# Nanobody mutations at the interface with Sphingomonas 8-oxo-dGTP diphosphatase

Target, 8-oxo-dGTP diphosphatase from Sphingomonas: MLVVAAALIDREGRCLMQQRPRDRRHGGLWEFPGGKVEPGEHPAAALVRELDEELAIHVAADALDPLGFATDMPVTMLLYRCTAWHGTPRALAAEALCWERPAALARLPMPPVDVPLLATLARALSDG

Starting nanobody (both chains numbered sequentially): QVQLVESGGGSVQAGGSLRLSCAASGVTSRINAMGWFRQAPGKQREFVAAIDVGGGETYYADSVKGRFTITRDNAKNTMYLQMDSLKPEDTAVYYCNANVLVGEGTAVNYWGQGTQVTVSS

Folding the sequences together gives this model.
Amino acid sequence: MLVVAAALIDREGRCLMQQRPRDRRHGGLWEFPGGKVEPGEHPAAALVRELDEELAIHVAADALDPLGFATDMPVTMLLYRCTAWHGTPRALAAEALCWERPAALARLPMPPVDVPLLATLARALSDG
Amino acid sequence: QVQLVESGGGSVQAGGSLRLSCAASGVTSRINAMGWFRQAPGKQREFVAAIDVGGGETYYADSVKGRFTITRDNAKNTMYLQMDSLKPEDTAVYYCNANVLVGEGTAVNYWGQGTQVTVSS
Repeated sequence: MLVVAAALIDREGRCLMQQRPRDRRHGGLWEFPGGKVEPGEHPAAALVRELDEELAIHVAADALDPLGFATDMPVTMLLYRCTAWHGTPRALAAEALCWERPAALARLPMPPVDVPLLATLARALSDG
Repeated sequence: QVQLVESGGGSVQAGGSLRLSCAASGVTSRINAMGWFRQAPGKQREFVAAIDVGGGETYYADSVKGRFTITRDNAKNTMYLQMDSLKPEDTAVYYCNANVLVGEGTAVNYWGQGTQVTVSS
């Protein structure tokens, strides 16, 4: 199963995290916003769609910069960096949203697939 | 110093085949997963295929499913992409990526420099 996710980075260098609904797998854990790639759908287009559906923001596909991926069977997650969007994120599907500095992300309880991407994100942001 | 080096790129007629290799060096711990991305002229880099090192599970973008096969050498640290039934739309620079453990609980993604694949009609 292919999943796409965004590291949305604001002007202060904070990353948006969303809390999974309590009634779902990994309920209550904090994750990068995103979702499944549907059959026939390009991964970047899937992420644009998911960000609109879950957060009410519009992102151009060419503003999505792939940082890397991680696996935790049956999931493969692609992480994209994004620093430009229209709209203000709203928790349309998640329990809550928070903005956290990359150094603080490790303190959030996160699903296993998201954890291996923290250092990749931190390295990408420090490189500039 | 983890380095990923792609090879096997080149020019081929539509309907032809190529096999890409990605060799990882400088790995002092273990690789969790390896994969391929590609970037066509004027487009964003896109996911192609991935392999989970532990369980050997494979994942493919729909655009390449049934035509491309990702495999890994049992000796580890080398990954292959067999590309069959190539189309002009597959023309791109192909990049290797690996998620590598670099410390206790810490993993980092590394990119290769890329190898050019050109498919002419």

All structures and effects described here were predicted computationally and assessed at the interface, rather than measured.

## A107->E

Binder A107, in CDR3, rested against P116 in a target helix. The mutant with glutamate here came out ahead in the prediction and became the baseline. E107 kept the P116 contact, while binder Q44 stopped packing against target D62. These contacts did not explain the gain, although an acidic side chain may suit a helix that also carries R123.

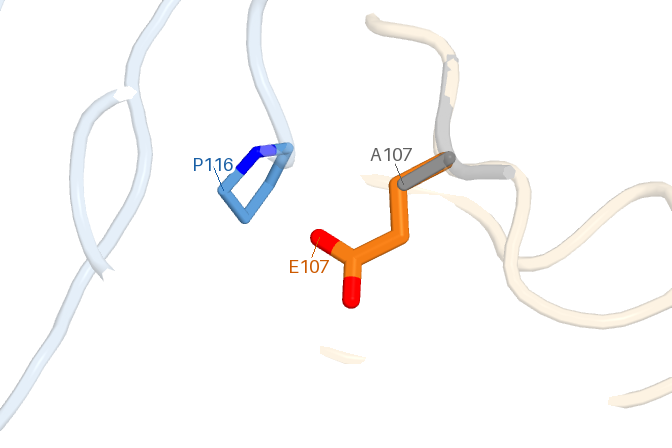
A107->E beside target P116, with the old side chain in gray, the new one in orange and target residues in blue. These views use one predicted model apiece and draw its polar contacts as dashes; the text counts only contacts that most of the models share.

## G35->V

Binder G35, in CDR1, only grazed F69 on a target strand. Valine was computed to be strongly unfavorable, and the baseline was kept. No reliable complex was obtained. Glycine has no side chain, so it probably left room for the F69 ring that a branched residue would take away.

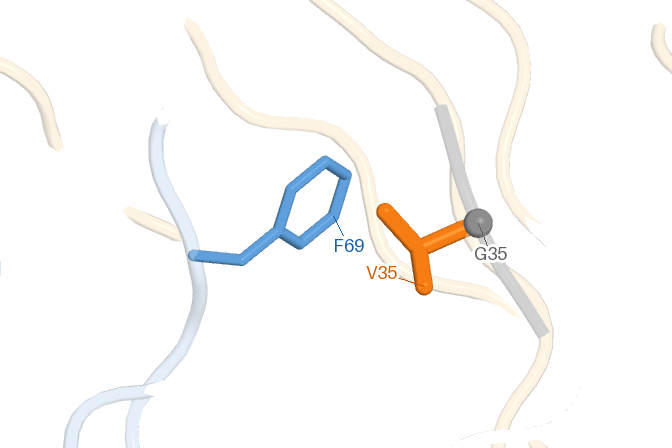
G35->V near target F69, with the mutant laid onto the baseline pose.

## N109->F

In CDR3, binder N109 lay against target G68 and T120. It hydrogen-bonded to the backbone of F69, and to T120 through both its side chain and its backbone. With phenylalanine, the modelled interaction became much weaker, and the mutation was dropped. The nanobody could not be placed with confidence, plausibly because a bulky ring cannot replace the amide's polar links between strand and helix.

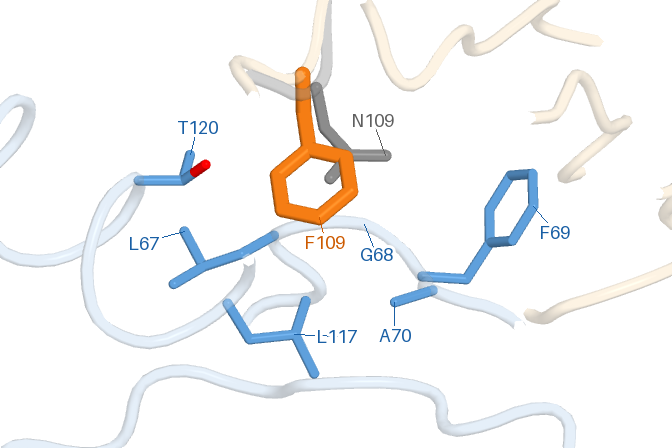
N109->F among target L67, G68, F69, A70, L117 and T120.

## Y110->D

Binder Y110, also in CDR3, leaned on target R123. Aspartate was predicted to diminish binding sharply and was not retained. The mutant had no dependable binding mode. Although aspartate can pair with arginine, the broad tyrosine ring may have been more useful, either as a surface for R123 or as support for the loop.

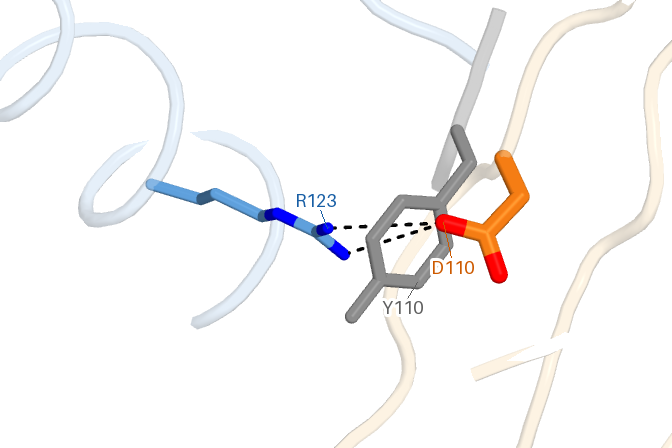
Y110->D next to target R123.

## N109->D

This mutation replaced the binder amide that bridged the target's F69 backbone and T120 with a carboxylate of nearly the same shape. The mutant fell far behind in the prediction, and N109 stayed. Its placement on the target was uncertain. The aspartate side chain cannot donate a hydrogen bond and is costly to bury, and either property could account for the loss.

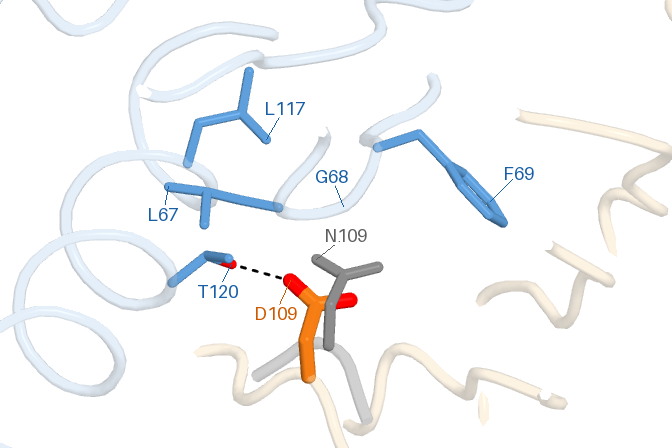
N109->D with target L67, G68, F69, L117 and T120.

## N109->A

Alanine cut binder N109, which touched target G68, F69 and T120, down to a methyl group. The change was computed to be highly unfavorable and was discarded. No trustworthy pose emerged. Because alanine adds neither bulk nor charge, the result suggested that losing the amide and its contacts was damaging in itself.

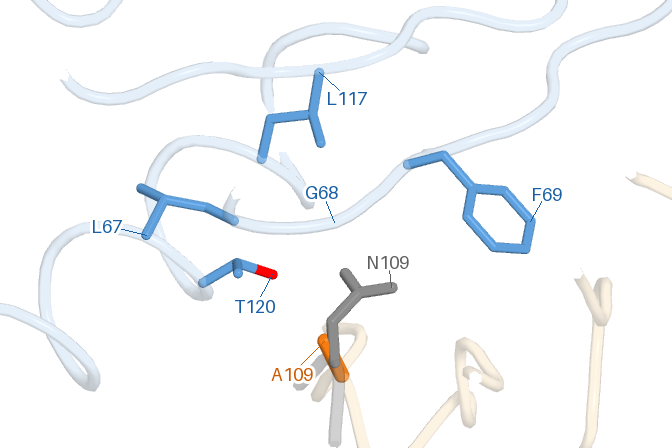
N109->A facing target L67, G68, F69, L117 and T120.

## N97->R

Binder N97, near the start of CDR3, sat against target F69. Arginine made the modelled interaction far weaker, leaving the baseline unchanged. The prediction did not settle on a credible complex. Arginine can stack with aromatic rings, but its length and charge were probably hard to accommodate among the binder residues surrounding F69.

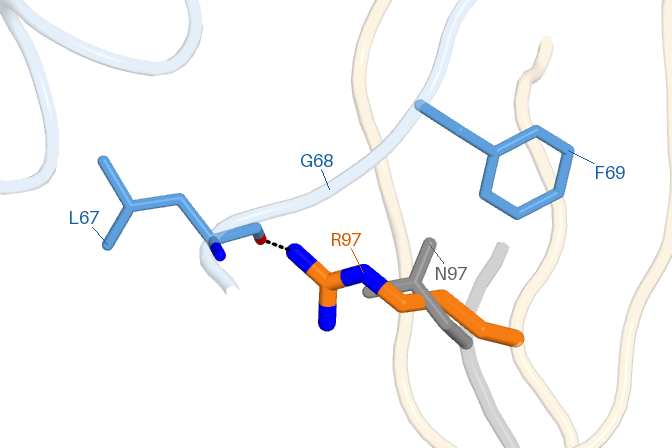
N97->R near target L67, G68 and F69.

## G35->M

Methionine put a flexible, unbranched side chain at binder G35, which had made only marginal contact with target F69. A large drop in binding was predicted, so glycine remained. As with valine, the docking was unreliable. Flexibility did not rescue the substitution, which pointed to a shortage of space.

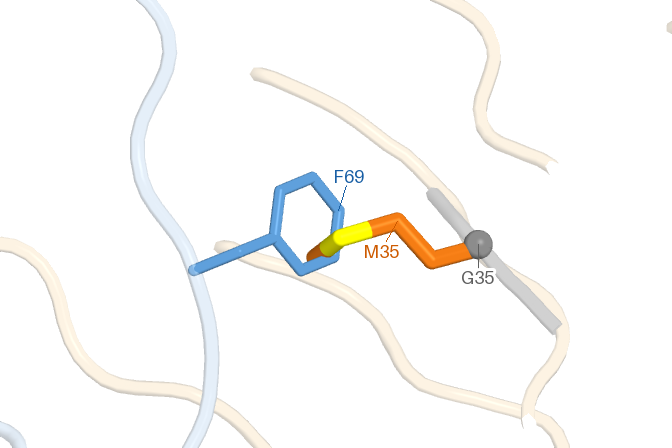
G35->M beside target F69, with the mutant superimposed on the baseline pose.

## Y59->G

Binder Y59, in CDR2, lay against T76 on a target strand. Replacing it with glycine was computed to be very unfavorable, and the mutant was set aside. No well-defined complex was predicted. Removing the ring presumably left T76 uncovered, and glycine may also have loosened this part of the nanobody.

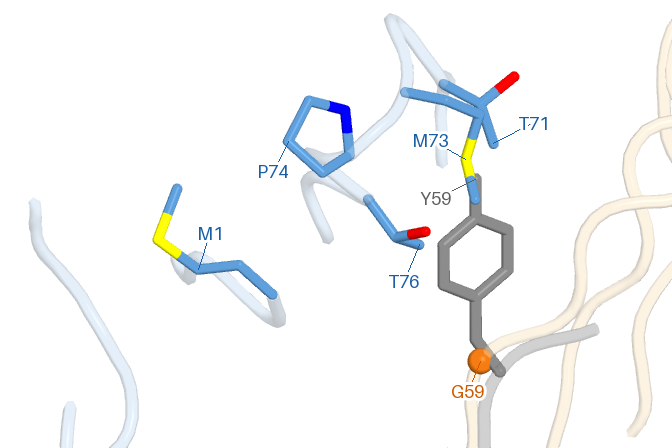
Y59->G with target M1, T71, M73, P74 and T76.

## N109->M

Methionine offered a pliable, nonpolar replacement for binder N109 and its hydrogen bonds to target F69 and T120. This mutant came out well behind the baseline in the prediction and was not kept. Its binding mode was unresolved. A side chain able to adapt its shape apparently could not make up for the missing amide.

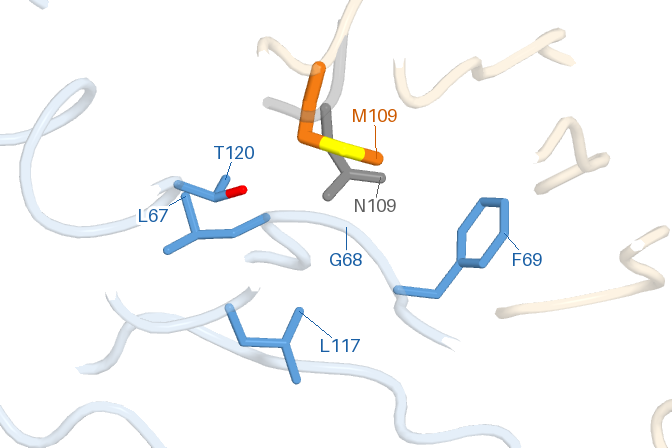
N109->M among target L67, G68, F69, L117 and T120.

## Y59->L

Leucine replaced the aromatic ring of binder Y59, which contacted target T76. The modelled interaction got weaker, though less severely than with glycine, and tyrosine was retained. L59 still touched T76 and also reached target L2. Nonpolar bulk seemed to preserve part of the fit, but an added contact did not compensate for the flat ring and its hydroxyl.

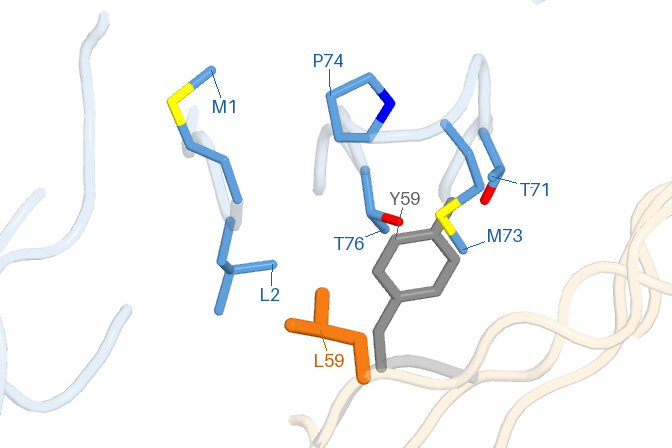
Y59->L near target M1, L2, T71, M73, P74 and T76.

## G35->K

Lysine introduced a long, charged side chain at binder G35, at the fringe of target F69. It was predicted to diminish binding greatly and was not adopted. The model gave no convincing arrangement of the two proteins. Crowding was again the likely cause, perhaps compounded by burial of a charge.

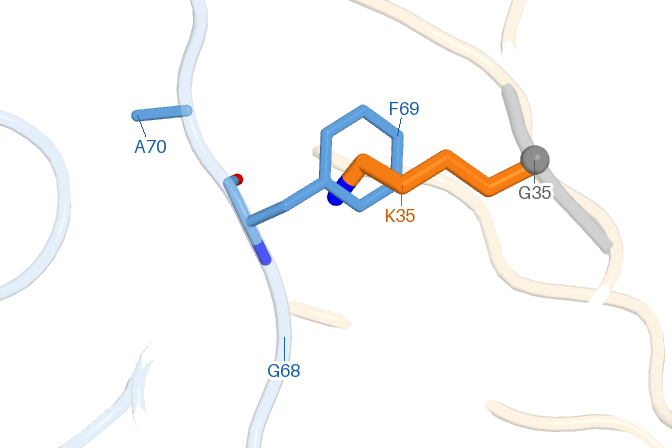
G35->K with target G68, F69 and A70, the mutant overlaid on the baseline pose.

## N109->Y

Tyrosine brought a ring and a hydroxyl to binder position 109, where asparagine had linked target F69 and T120. The computed effect was strongly unfavorable, and the baseline stood. No secure pose was found. The hydroxyl can form hydrogen bonds, but it probably lay too far from the backbone to reproduce those of the amide.

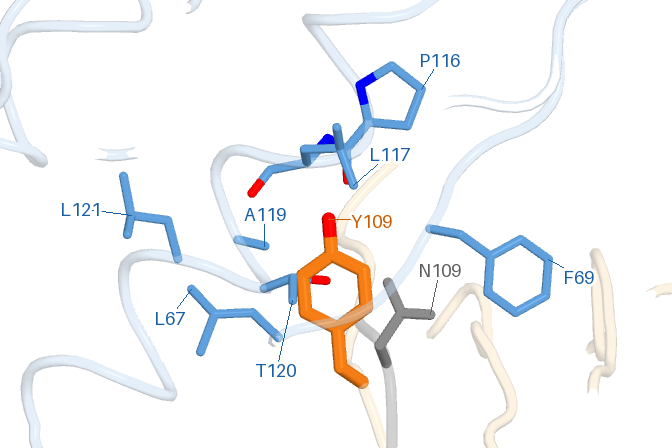
N109->Y near target L67, F69, P116, L117 and T120, with the mutant laid onto the baseline pose.

## N109->T

Threonine kept a small polar group in place of binder N109, the hydrogen-bonding partner of target F69 and T120. In the prediction it finished far behind, so asparagine was again kept. The complex could not be modelled with confidence. Taken with the other replacements, this suggested that the site needed asparagine's particular reach and its neutral pairing of donor and acceptor.

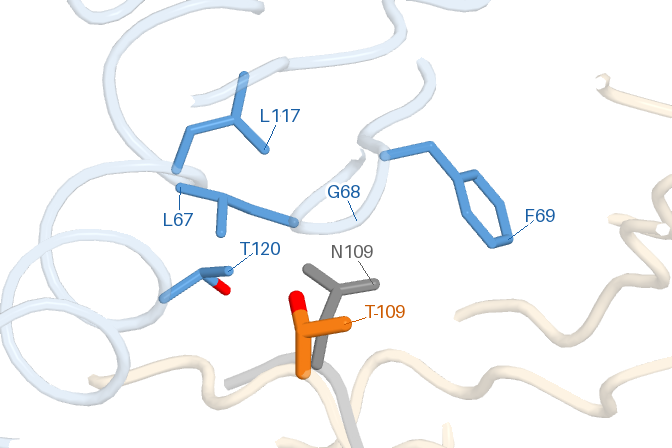
N109->T beside target L67, G68, F69, L117 and T120, with the mutant placed on the baseline pose.

## E57->F

Binder E57, in CDR2, touched M73 in a target loop. Phenylalanine was predicted to boost binding substantially, and this mutant, which also carried A107->E, became the baseline. F57 lay against target P74 instead of M73. Aromatic rings stack well on proline, so this nonpolar loop probably suited phenylalanine better than a carboxylate.

Contacts also shifted elsewhere. Binder F47 reached target F69, and binder Q44 settled against target D62 and D65. Binder D62 lost its hydrogen bond to the target G40 backbone, and the backbone of binder N109 lost its bond to target T120. Some of the gain may therefore have come from a wider adjustment of the fit.

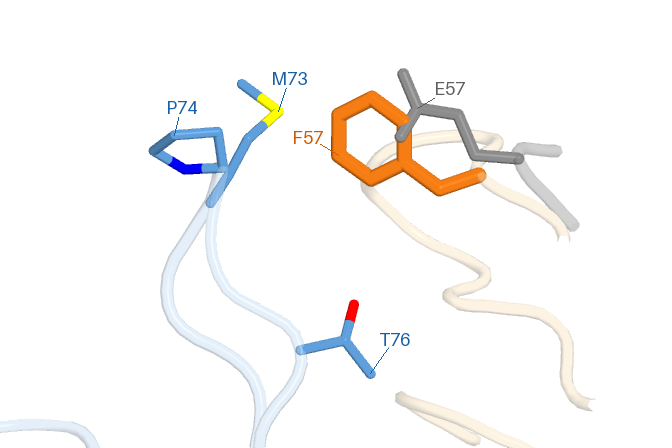
E57->F with target M73, P74 and T76, the earlier binder laid onto the new pose.

## E107->L

In the new baseline, binder E107 contacted target P116 and hydrogen-bonded through its backbone to target R123. Leucine made the modelled interaction much weaker, so glutamate stayed. The mutant lacked a reliable pose, even though leucine could in principle have kept the backbone bond. Since alanine had been tolerated, branched nonpolar bulk may have disturbed the loop, in addition to any cost of losing the charge.

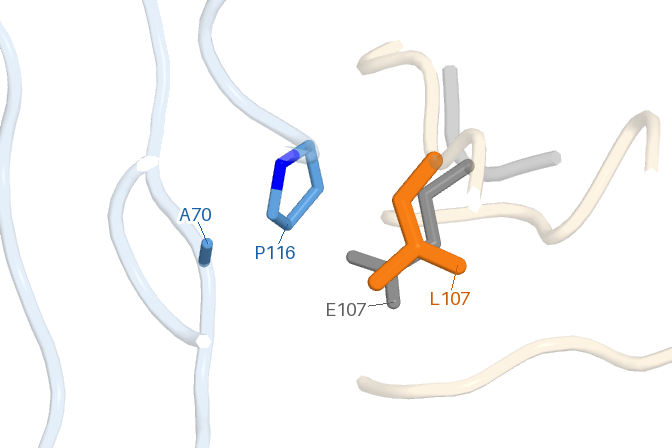
E107->L near target A70 and P116.

## G35->I

Isoleucine placed a branched, hydrophobic side chain at binder G35, which still only brushed target F69. It was computed to be markedly unfavorable and was not carried forward. The nanobody's position was again uncertain. Valine, methionine, lysine and isoleucine had all behaved alike, consistent with a lack of room regardless of chemistry.

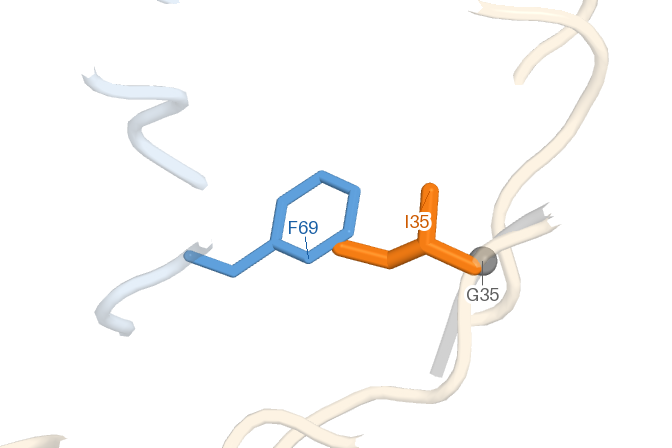
G35->I next to target F69, with the mutant overlaid on the baseline pose.

## Y59->K

By this stage, binder Y59 lay against target M1, L2 and T76, and hydrogen-bonded to T76 and the M1 backbone. Lysine was predicted to diminish binding heavily, and the baseline was retained. K59 touched only L2, losing the hydrogen bonds. A flexible, charged chain was probably a poor substitute for a rigid ring that both covered these strands and positioned a hydroxyl.

Elsewhere, binder F37 lost target L78, and binder Q44 lost target L64 and D65. New contacts did not offset the losses: binder F57 reached target V75, while binder Q44 and D62 hydrogen-bonded to the backbones of target D62 and G40, respectively.

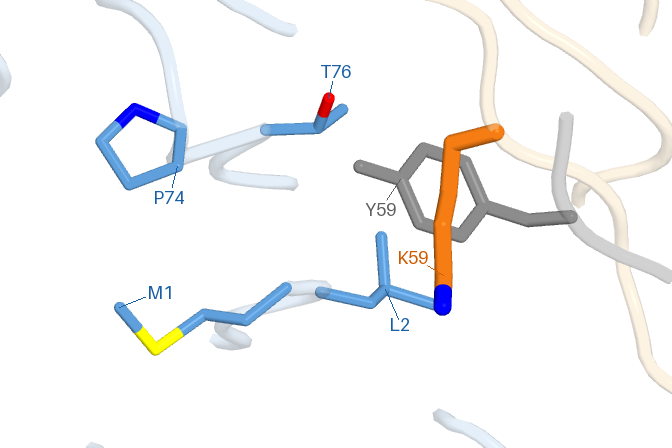
Y59->K with target M1, L2, P74 and T76.

## The resulting design

The best design combined A107->E and E57->F. It came out far ahead of the starting nanobody in the prediction, and its interface was modelled with confidence.

Final sequence: QVQLVESGGGSVQAGGSLRLSCAASGVTSRINAMGWFRQAPGKQREFVAAIDVGGGFTYYADSVKGRFTITRDNAKNTMYLQMDSLKPEDTAVYYCNANVLVGEGTEVNYWGQGTQVTVSS

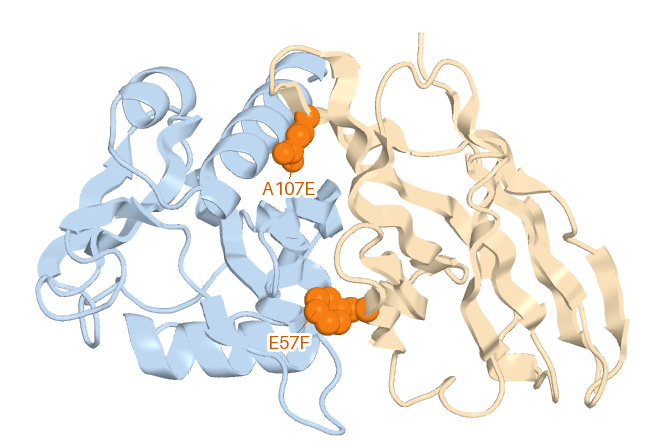
The whole final complex, with the target in pale blue, the binder in pale orange and the side chains at positions 57 and 107 as orange spheres.

## What the target wants from a binder

The predictions favored a close fit around target F69, which was enclosed by binder A33, F37, F47, A50, N97 and N99. They favored glycine at binder position 35 and asparagine over arginine at 97, so added bulk near this ring is best avoided.

The edge of that target strand offered backbone hydrogen bonds, made by binder N99 and N109 to F69 and by binder W111 to L67. N109 also bonded to target T120, and no replacement tried was tolerated, whether aromatic, aliphatic, acidic or small and polar. Binder F37, R45 and W111 covered target P66, although these positions were not varied.

In CDR2, the predictions favored aromatic side chains: phenylalanine at 57 against target P74, and tyrosine at 59 against target M1, L2 and T76. Leucine, lysine and glycine at 59 all weakened the modelled interaction. Along the target helix bearing P116 and R123, the predictions favored glutamate at binder position 107 over alanine and especially leucine, and tyrosine over aspartate at 110. Hydrophobicity or complementary charge alone was a poor guide, and each side chain appeared to need the right shape for its site.